The binder covered a largely hydrophobic surface on the helices of its target, the omega subunit of DNA-directed RNA polymerase from Candidatus Schekmanbacteria. Alanines, valines, leucines and isoleucines formed the floor, with arginines, lysines and a few acidic residues around the rim.

The target's sequence: MDIIVEKSIEKIKNRYLLVVLAARRARQLGAGFEPLVETKRSKPTIIALEEIAEGKASVETDENED

The starting design, a helical minibinder of 90 residues: DDDDDDDERRLLRFLLEAIEAAESLARSPEAFARELRSDGTFARELRRDIAERAGLPSDERGAGRVVIRSFVNFLLDFRDEVRRELRALQ

This is the structural model for those sequences.
């Protein structure tokens, strides 16, 4: 199993929730939002999965805002 | 890079399988209702996403059949997008 897939499952144990979060981020990235991870990928759906694997696609957008 | 394409194919297939599982869940109203009750985070995030798209209330009273129908429609659209990306990678 791919390491990104394994980490995504560990971070978001409910695969249905994972789908909701991935789709939301992919839409945001396609609309021009900045990636939450450092990535060389260009596809929003792939970047969204990387964000989930890194624990960045949390259920809230608490980015320690000022 | 062909190695990056292989990784991306695997990631998209994983995502596609998860979408198909979610579709199966959504087509069983009793199982879907149980899942919404058993995972409050899933229920909240799903309702939030649907409310943003459809202008519906985000509280639990708006959760019923509107949530199920909206989720099915959402899944079908996302599935088609993922399938297009997978085809583009060959």
């Amino acid at each position: 199993m791919d390491i990104i897939v394994e980490k995504s499952i560990e971070k978001i144990k409910n695969r249905y929730l994972l789908v909701v979060l991935a789709a939301r981020r992919a839409r945001q990235l396609g609309a021009g939002f900045e990636p939450l991870v450092e990535t060389k990928r260009s596809k929003p759906t792939i970047i969204a999965l990387e964000e989930i694997a890194e624990g960045k696609a949390s259920v809230e957008t608490d980015e320690n805002e000022d | 890079d062909d190695d990056d394409d292989d990784d991306e194919r695997r990631l998209l297939r994983f995502l596609l399988e998860a979408i198909e599982a979610a579709e199966s869940l959504a087509r069983s109203p009793e199982a879907f209702a149980r899942e919404l009750r058993s995972d409050g985070t899933f229920a909240r995030e799903l309702r939030r996403d649907i409310a943003e798209r459809a202008g519906l209330p985000s509280d639990e009273r708006g959760a019923g059949r509107v949530v199920i129908r909206s989720f099915v429609n959402f899944l079908l659209d996302f599935r088609d997008e993922v399938r297009r990306e997978l085809r583009a990678l060959q």

All structures and binding changes here came from a model's prediction and assessment of each interface, and none was measured. Each mutant was built on the best design so far.

## Mutant 1

Isoleucine went in place of Phe78 and glutamate in place of Leu89, both in binder helix 4. The phenylalanine had rested on target Val19, Ala22, Ala23 and Thr45, the leucine on target Lys43. Predicted affinity stood far below that of the starting design. The binder could not be placed reliably. Perhaps the target's small alanines needed a broad ring over them, though neither swap was tested alone.

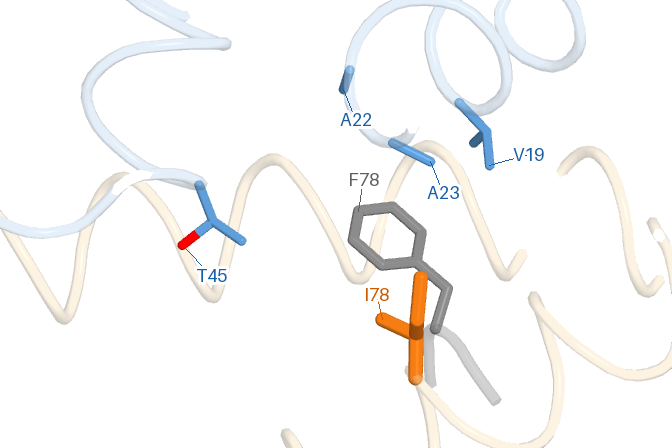
Isoleucine (orange) in place of Phe78 (gray), overlaid on the earlier pose, with target Val19, Ala22, Ala23 and Thr45 (blue). In every panel, a dashed line is a polar contact in that particular model; the text follows the consensus of the predictions, so the two can differ.

## Mutant 2

This binder had threonine in place of Arg10, glutamine in place of Glu35, proline in place of Asp39 and arginine in place of Glu45. On the target, the originals had respectively touched Asp2; Asn14 and Tyr16; Asn14; and Leu17, Val59 and Arg24. The swaps were predicted to weaken binding. The glutamine kept its partners, the threonine and proline lost theirs, and the arginine paired with target Glu60 but sat near target Arg24. Turning a salt bridge into a repulsion probably contributed.

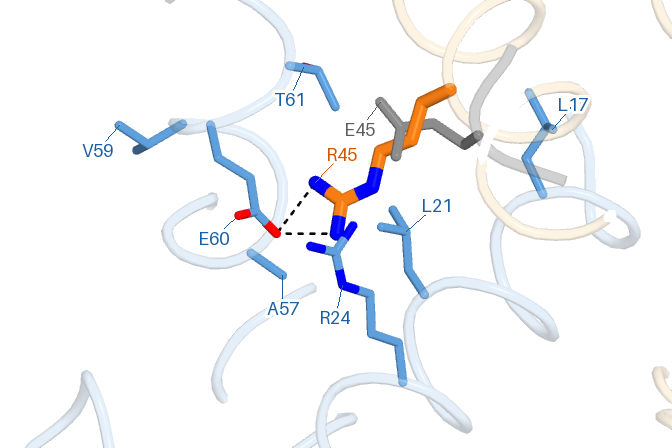
Arginine in place of Glu45, with target Leu17, Leu21, Arg24 and Glu60.

## Mutant 3

The binder took alanine in place of Leu11, glutamate in place of Asp39, glutamine in place of Arg48 and tyrosine in place of Phe74. Their respective target neighbours had been Ile4, Ile46 and Leu49; Asn14; Arg24; and Val20 and Ala23. Computed binding moved in neither direction. The alanine and glutamate made only glancing contact, the glutamine removed a like-charge pairing, and the tyrosine hydrogen-bonded to the backbone of target Arg24. Gains and losses may have cancelled, and the swaps were not kept.

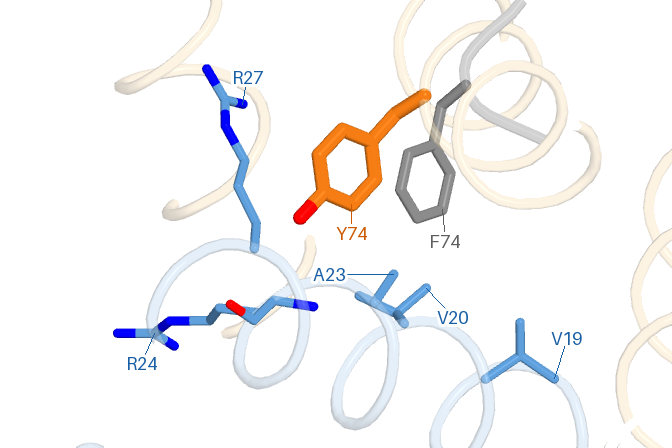
Tyrosine in place of Phe74, with target Val20, Ala23 and Arg24.

## Mutant 4

Here the binder had glutamine in place of Glu8, serine in place of Ala21, tyrosine in place of Leu25 and leucine in place of Phe78. The glutamate had bridged target Arg41 and Lys43, while the others lay on target Arg15, Tyr16 and the alanine patch, respectively. The prediction, in short, was much worse binding. No dependable arrangement emerged, which again fitted a need for the ring without proving it.

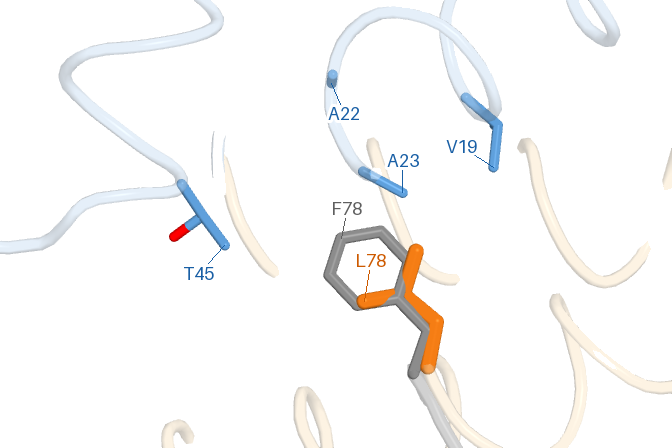
Leucine in place of Phe78, with target Val19, Ala22, Ala23 and Thr45.

## Mutant 5

The binder swaps were asparagine in place of Glu8, methionine in place of Ile19, alanine in place of Phe42 and lysine in place of Glu81. Besides the first glutamate's salt bridges, these involved the isoleucine's contact with target Val19, the phenylalanine's with target Tyr16, Leu17 and Val20, and a light touch on target Thr45. The model flagged this mutant as probably far looser. Its placement was uncertain, but lost ring packing and salt bridges were plausible causes.

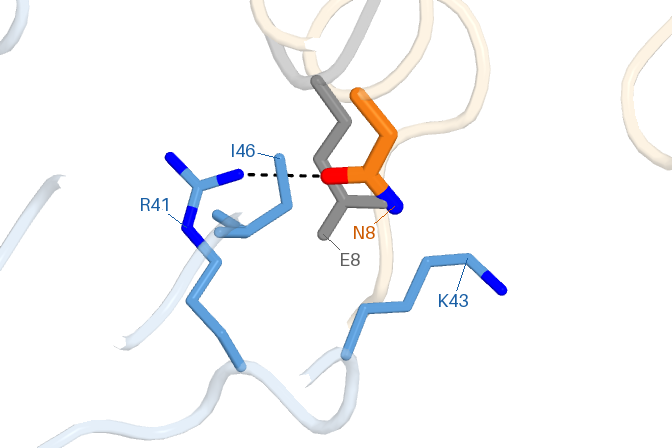
Asparagine in place of Glu8, with target Arg41, Lys43 and Ile46.

## Mutant 6

Glycine went in place of binder Ala21, which had touched target Arg15, and arginine in place of binder Phe78, over the alanine patch. Modelled affinity fell far below the starting level, with no trustworthy complex to inspect. Glycine tends to destabilize helices, and a charge would suit that nonpolar patch poorly, so either could have hurt.

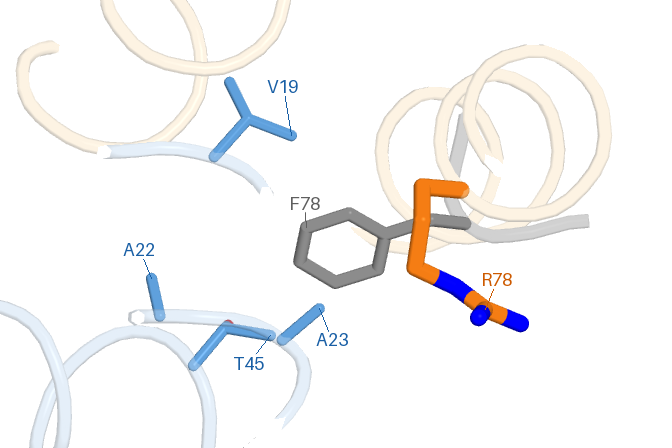
Arginine in place of Phe78, with target Val19, Ala22, Ala23 and Thr45.

## Mutant 7

The binder received valine in place of Ala21, beside target Arg15, and glutamine in place of Glu35, which had hydrogen-bonded to target Asn14 and leaned on target Tyr16. The pair was predicted to weaken binding. The valine made no lasting contact and the glutamine only grazed the asparagine, suggesting that this edge had loosened.

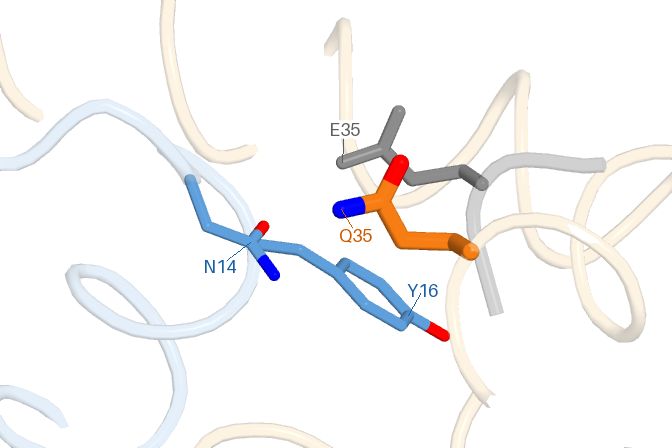
Glutamine in place of Glu35, with target Asn14 and Tyr16.

## Mutant 8

This binder carried tyrosine in place of Phe14, tryptophan in place of Ala18, valine in place of Phe78 and tyrosine in place of Leu89. On the target, these had respectively met Val5, Ile9 and Leu18; Arg15 and Val19, lightly; the alanine patch; and Lys43. Predicted binding went sharply downward. Without a credible pose, crowding along binder helix 1 and the missing helix 4 ring remained only candidate explanations.

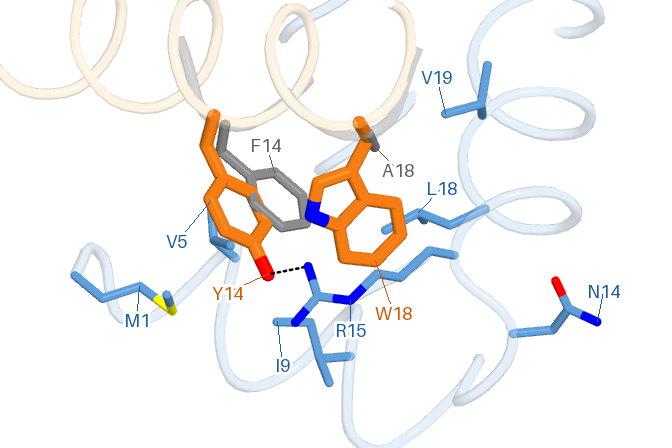
Tyrosine in place of Phe14 and tryptophan in place of Ala18, with target Val5, Ile9, Arg15, Leu18 and Val19.

## Mutant 9

Tyrosine went in place of binder Ala22, which had brushed target Tyr16, and tryptophan in place of binder Leu89, which had lain against target Lys43. The computed verdict was likely much worse binding. The model found no convincing fit, possibly because one or both large rings lacked room.

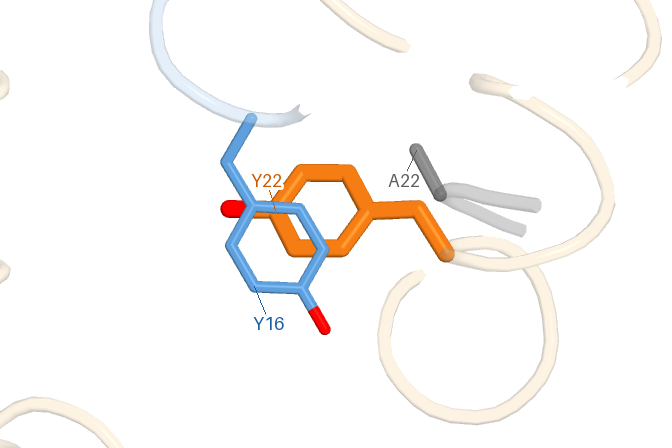
Tyrosine in place of binder Ala22, with target Tyr16.

## Mutant 10

The binder took glutamine in place of Asp7, a salt-bridge partner of target Arg41, and arginine in place of Glu52, which had no regular partner. The model marked this as probably tighter, and it became the best design so far. The glutamine hydrogen-bonded to both target Asp2 and Arg41, while the arginine made no stable contact. A neutral amide may have suited a spot between opposite charges, but the swaps were not separated, and both were carried forward.

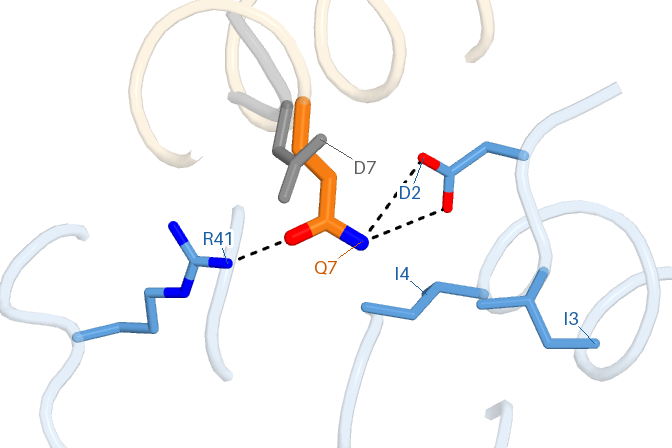
Glutamine in place of Asp7, with target Asp2 and Arg41.

## Mutant 11

Next the binder had isoleucine in place of Leu11, tyrosine in place of Leu15, serine in place of Glu81 and glutamate in place of Ala88. The first leucine had touched target Asp2, Ile4 and Ile46, the second only target Leu49, and the other two residues little or nothing. Predicted affinity stood above that of mutant 10, and all four swaps were kept.

The isoleucine sat against target Ile4, Ile46 and Leu49. The tyrosine spanned target Ala22, Thr45 and Leu49 and hydrogen-bonded to the threonine's backbone. Since the serine and glutamate stayed clear of the target, a ring that filled space and satisfied its hydroxyl was a plausible, though unisolated, contributor.

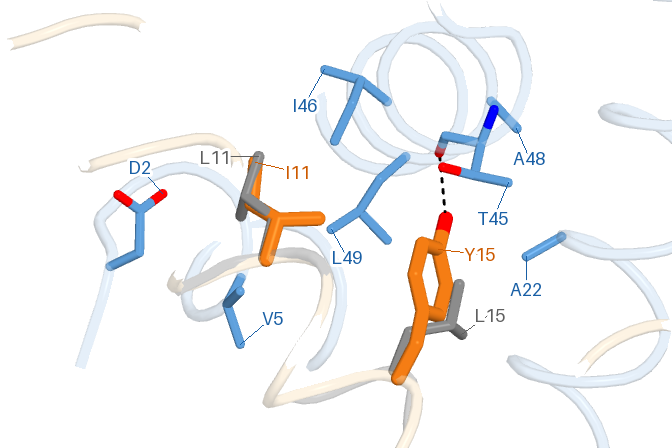
Isoleucine in place of Leu11 and tyrosine in place of Leu15, with target Ala22, Thr45, Ile46 and Leu49.

## Mutant 12

Glutamine went in place of binder Ala18, which had grazed target Val19, and serine in place of binder Ala22, which now rested on target Tyr16. The swaps were predicted to weaken binding greatly against mutant 11. The glutamine hydrogen-bonded to target Arg15, but the binder shifted, and its Leu25 left target Tyr16. The longer side chain may have disturbed a close approach between helices.

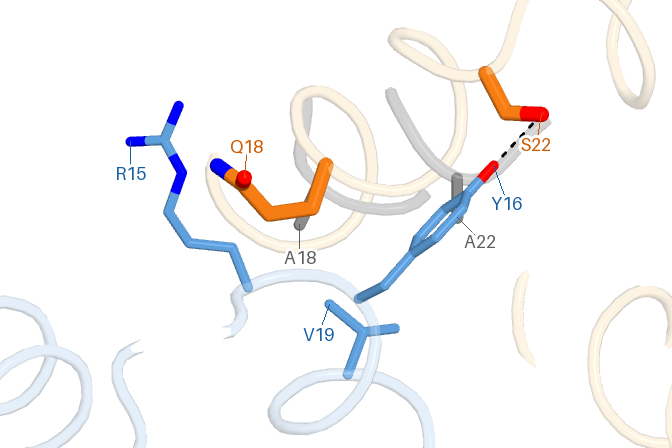
Glutamine in place of Ala18 and serine in place of binder Ala22, with target Arg15, Tyr16 and Val19.

## Mutant 13

Leucine returned in place of binder Tyr15, with serine in place of Leu36, alanine in place of Asp49 and leucine in place of Arg53. The tyrosine had bonded to target Thr45, the old leucine had no partner, the aspartate had paired with target Arg24, and the arginine had neighboured target Arg27. Computed binding moved downward. Binder Leu15 reached only target Leu49, and the aspartate's salt bridge disappeared. Either loss could have mattered.

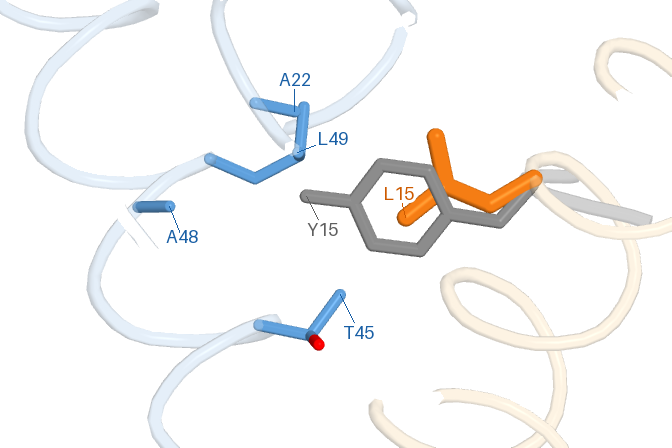
Leucine in place of Tyr15, with target Ala22, Thr45 and Leu49.

## Mutant 14

The binder had alanine in place of Asp3, which had no settled contact, and glutamine in place of Ala18, close to target Val19. In brief, much worse binding was expected. The new alanine stayed free and the glutamine pressed on that valine, while binder Ala21 lost target Arg15. This pointed again to bulk at binder position 18.

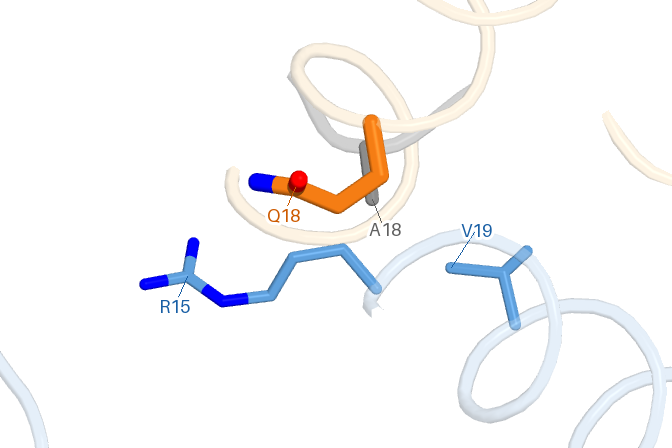
Glutamine in place of Ala18, with target Arg15 and Val19.

## Mutant 15

The binder swaps were isoleucine in place of Phe14, glutamate in place of Arg44, asparagine in place of Asp49 and histidine in place of Phe74. Their respective target partners had been Val5, Ile9 and Leu18; the Glu60 backbone; Arg24; and Val20 and Ala23. The prediction flagged this as probably far looser than mutant 11. The binder moved, the isoleucine held only target Ile9, and the others touched little or nothing. Losing two hydrophobic rings probably contributed.

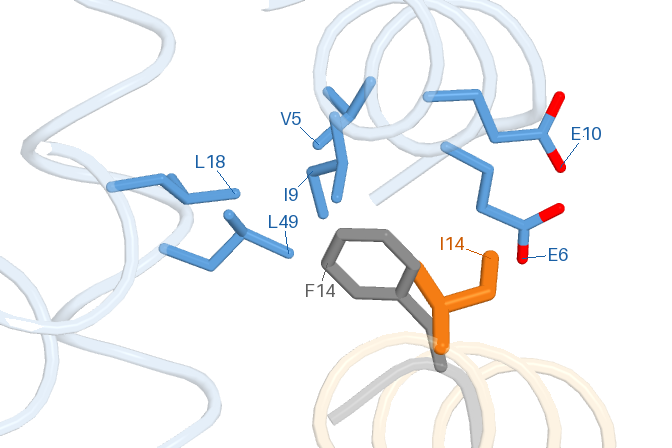
Isoleucine in place of Phe14, with target Val5, Ile9 and Leu18.

## Mutant 16

Glutamine in place of binder Ala18, by target Val19, was joined by alanine in place of binder Glu45, which had engaged target Leu17, Leu21, Arg24 and Glu60. Modelled affinity stood below that of the best design so far. The glutamine hydrogen-bonded to target Arg15, and the alanine reached nothing. The contacts did not explain why this loss was milder than in the earlier mutants with that glutamine.

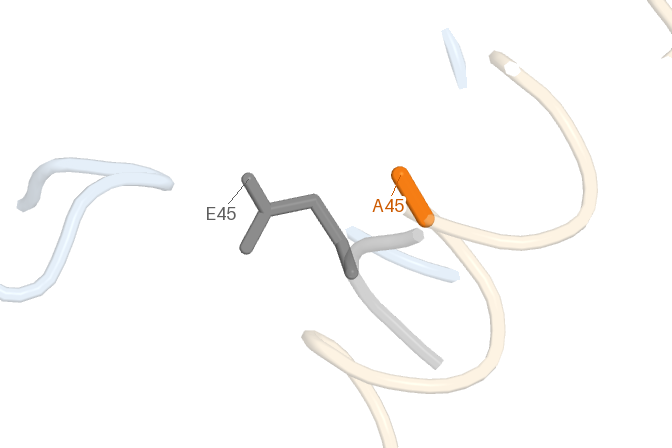
Alanine in place of Glu45, with the old binder overlaid on the new pose and no target residue near enough to draw.

## Mutant 17

This binder had alanine in place of Glu45, leucine in place of Arg53, proline in place of Ser58 and isoleucine in place of Phe74. The glutamate and arginine had faced target Arg24 and Arg27, the loop serine was free, and the ring had covered target Val20 and Ala23. Predicted binding went steeply downward. None of the replacements made more than slight contact, and binder Glu35 lost target Asn14 and Tyr16, suggesting a wider loosening.

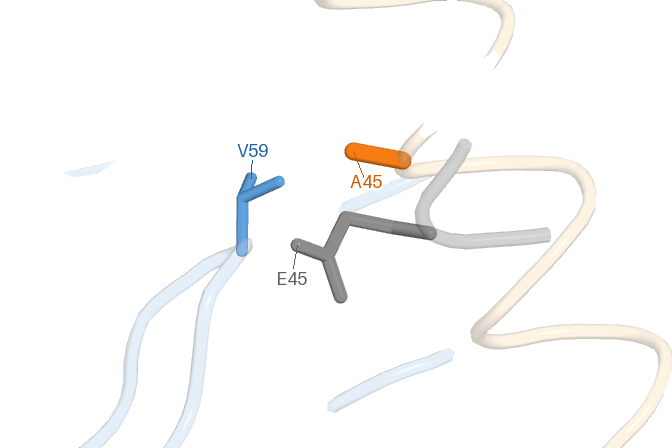
Alanine in place of Glu45, with the old binder overlaid on the new pose, and target Val59.

## Mutant 18

Glutamate went in place of binder Asp4, which had formed salt bridges with target Lys40 and Arg41, and glutamine in place of binder Ala18, beside target Val19. The model's answer was likely much worse binding. The glutamate kept a backbone hydrogen bond to the arginine but neither salt bridge, and the glutamine lay against target Arg15 and Val19. Lost charge pairing may have compounded crowding.

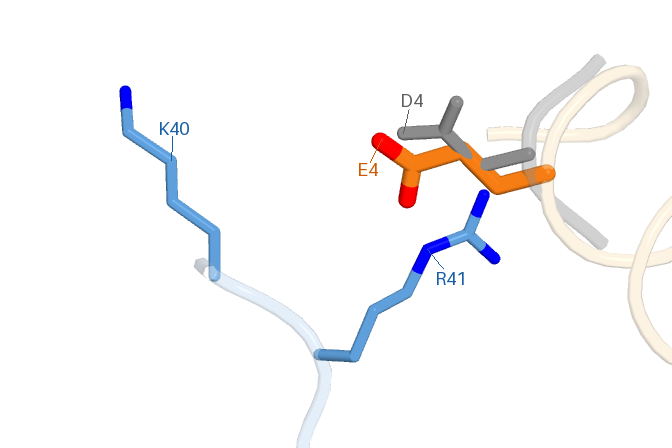
Glutamate in place of Asp4, with target Lys40 and Arg41.

## The design and its target

The best design overall was mutant 11, which included the swaps of mutant 10 and was predicted to bind far better than the start, with a confidently modelled interface.

Its sequence: DDDDDDQERRILRFYLEAIEAAESLARSPEAFARELRSDGTFARELRRDIARRAGLPSDERGAGRVVIRSFVNFLLDFRDSVRRELRELQ

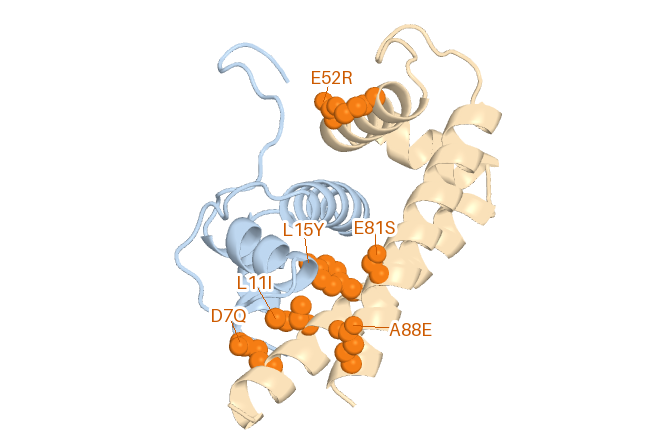
The whole final complex, with the target pale blue, the binder pale orange and side chains that differ from the start as orange spheres.

The predictions favored large rings over the target's hydrophobic floor: binder Phe14, Tyr15, Phe42, Phe74 and Phe78, supported by aliphatic side chains at 11 and 12. Every mutant lacking Phe78 fared far worse, whereas tyrosine appeared tolerable at 74. Because swaps always came in groups, each of these assignments remained an inference.

Around the rim, they favored complementary polar groups: binder Asp4 and Glu8 against the target's basic loop, binder Gln7 between target Asp2 and Arg41, binder Glu35 at target Asn14, and binder Glu45 and Asp49 beside target Arg24.

They also favored keeping alanine at binder positions 18, 21 and 22, where helix 1 ran close to the target. The changes to avoid were added bulk there, even when it offered a hydrogen bond, smaller or charged replacements for the central rings, and a positive charge at binder position 45.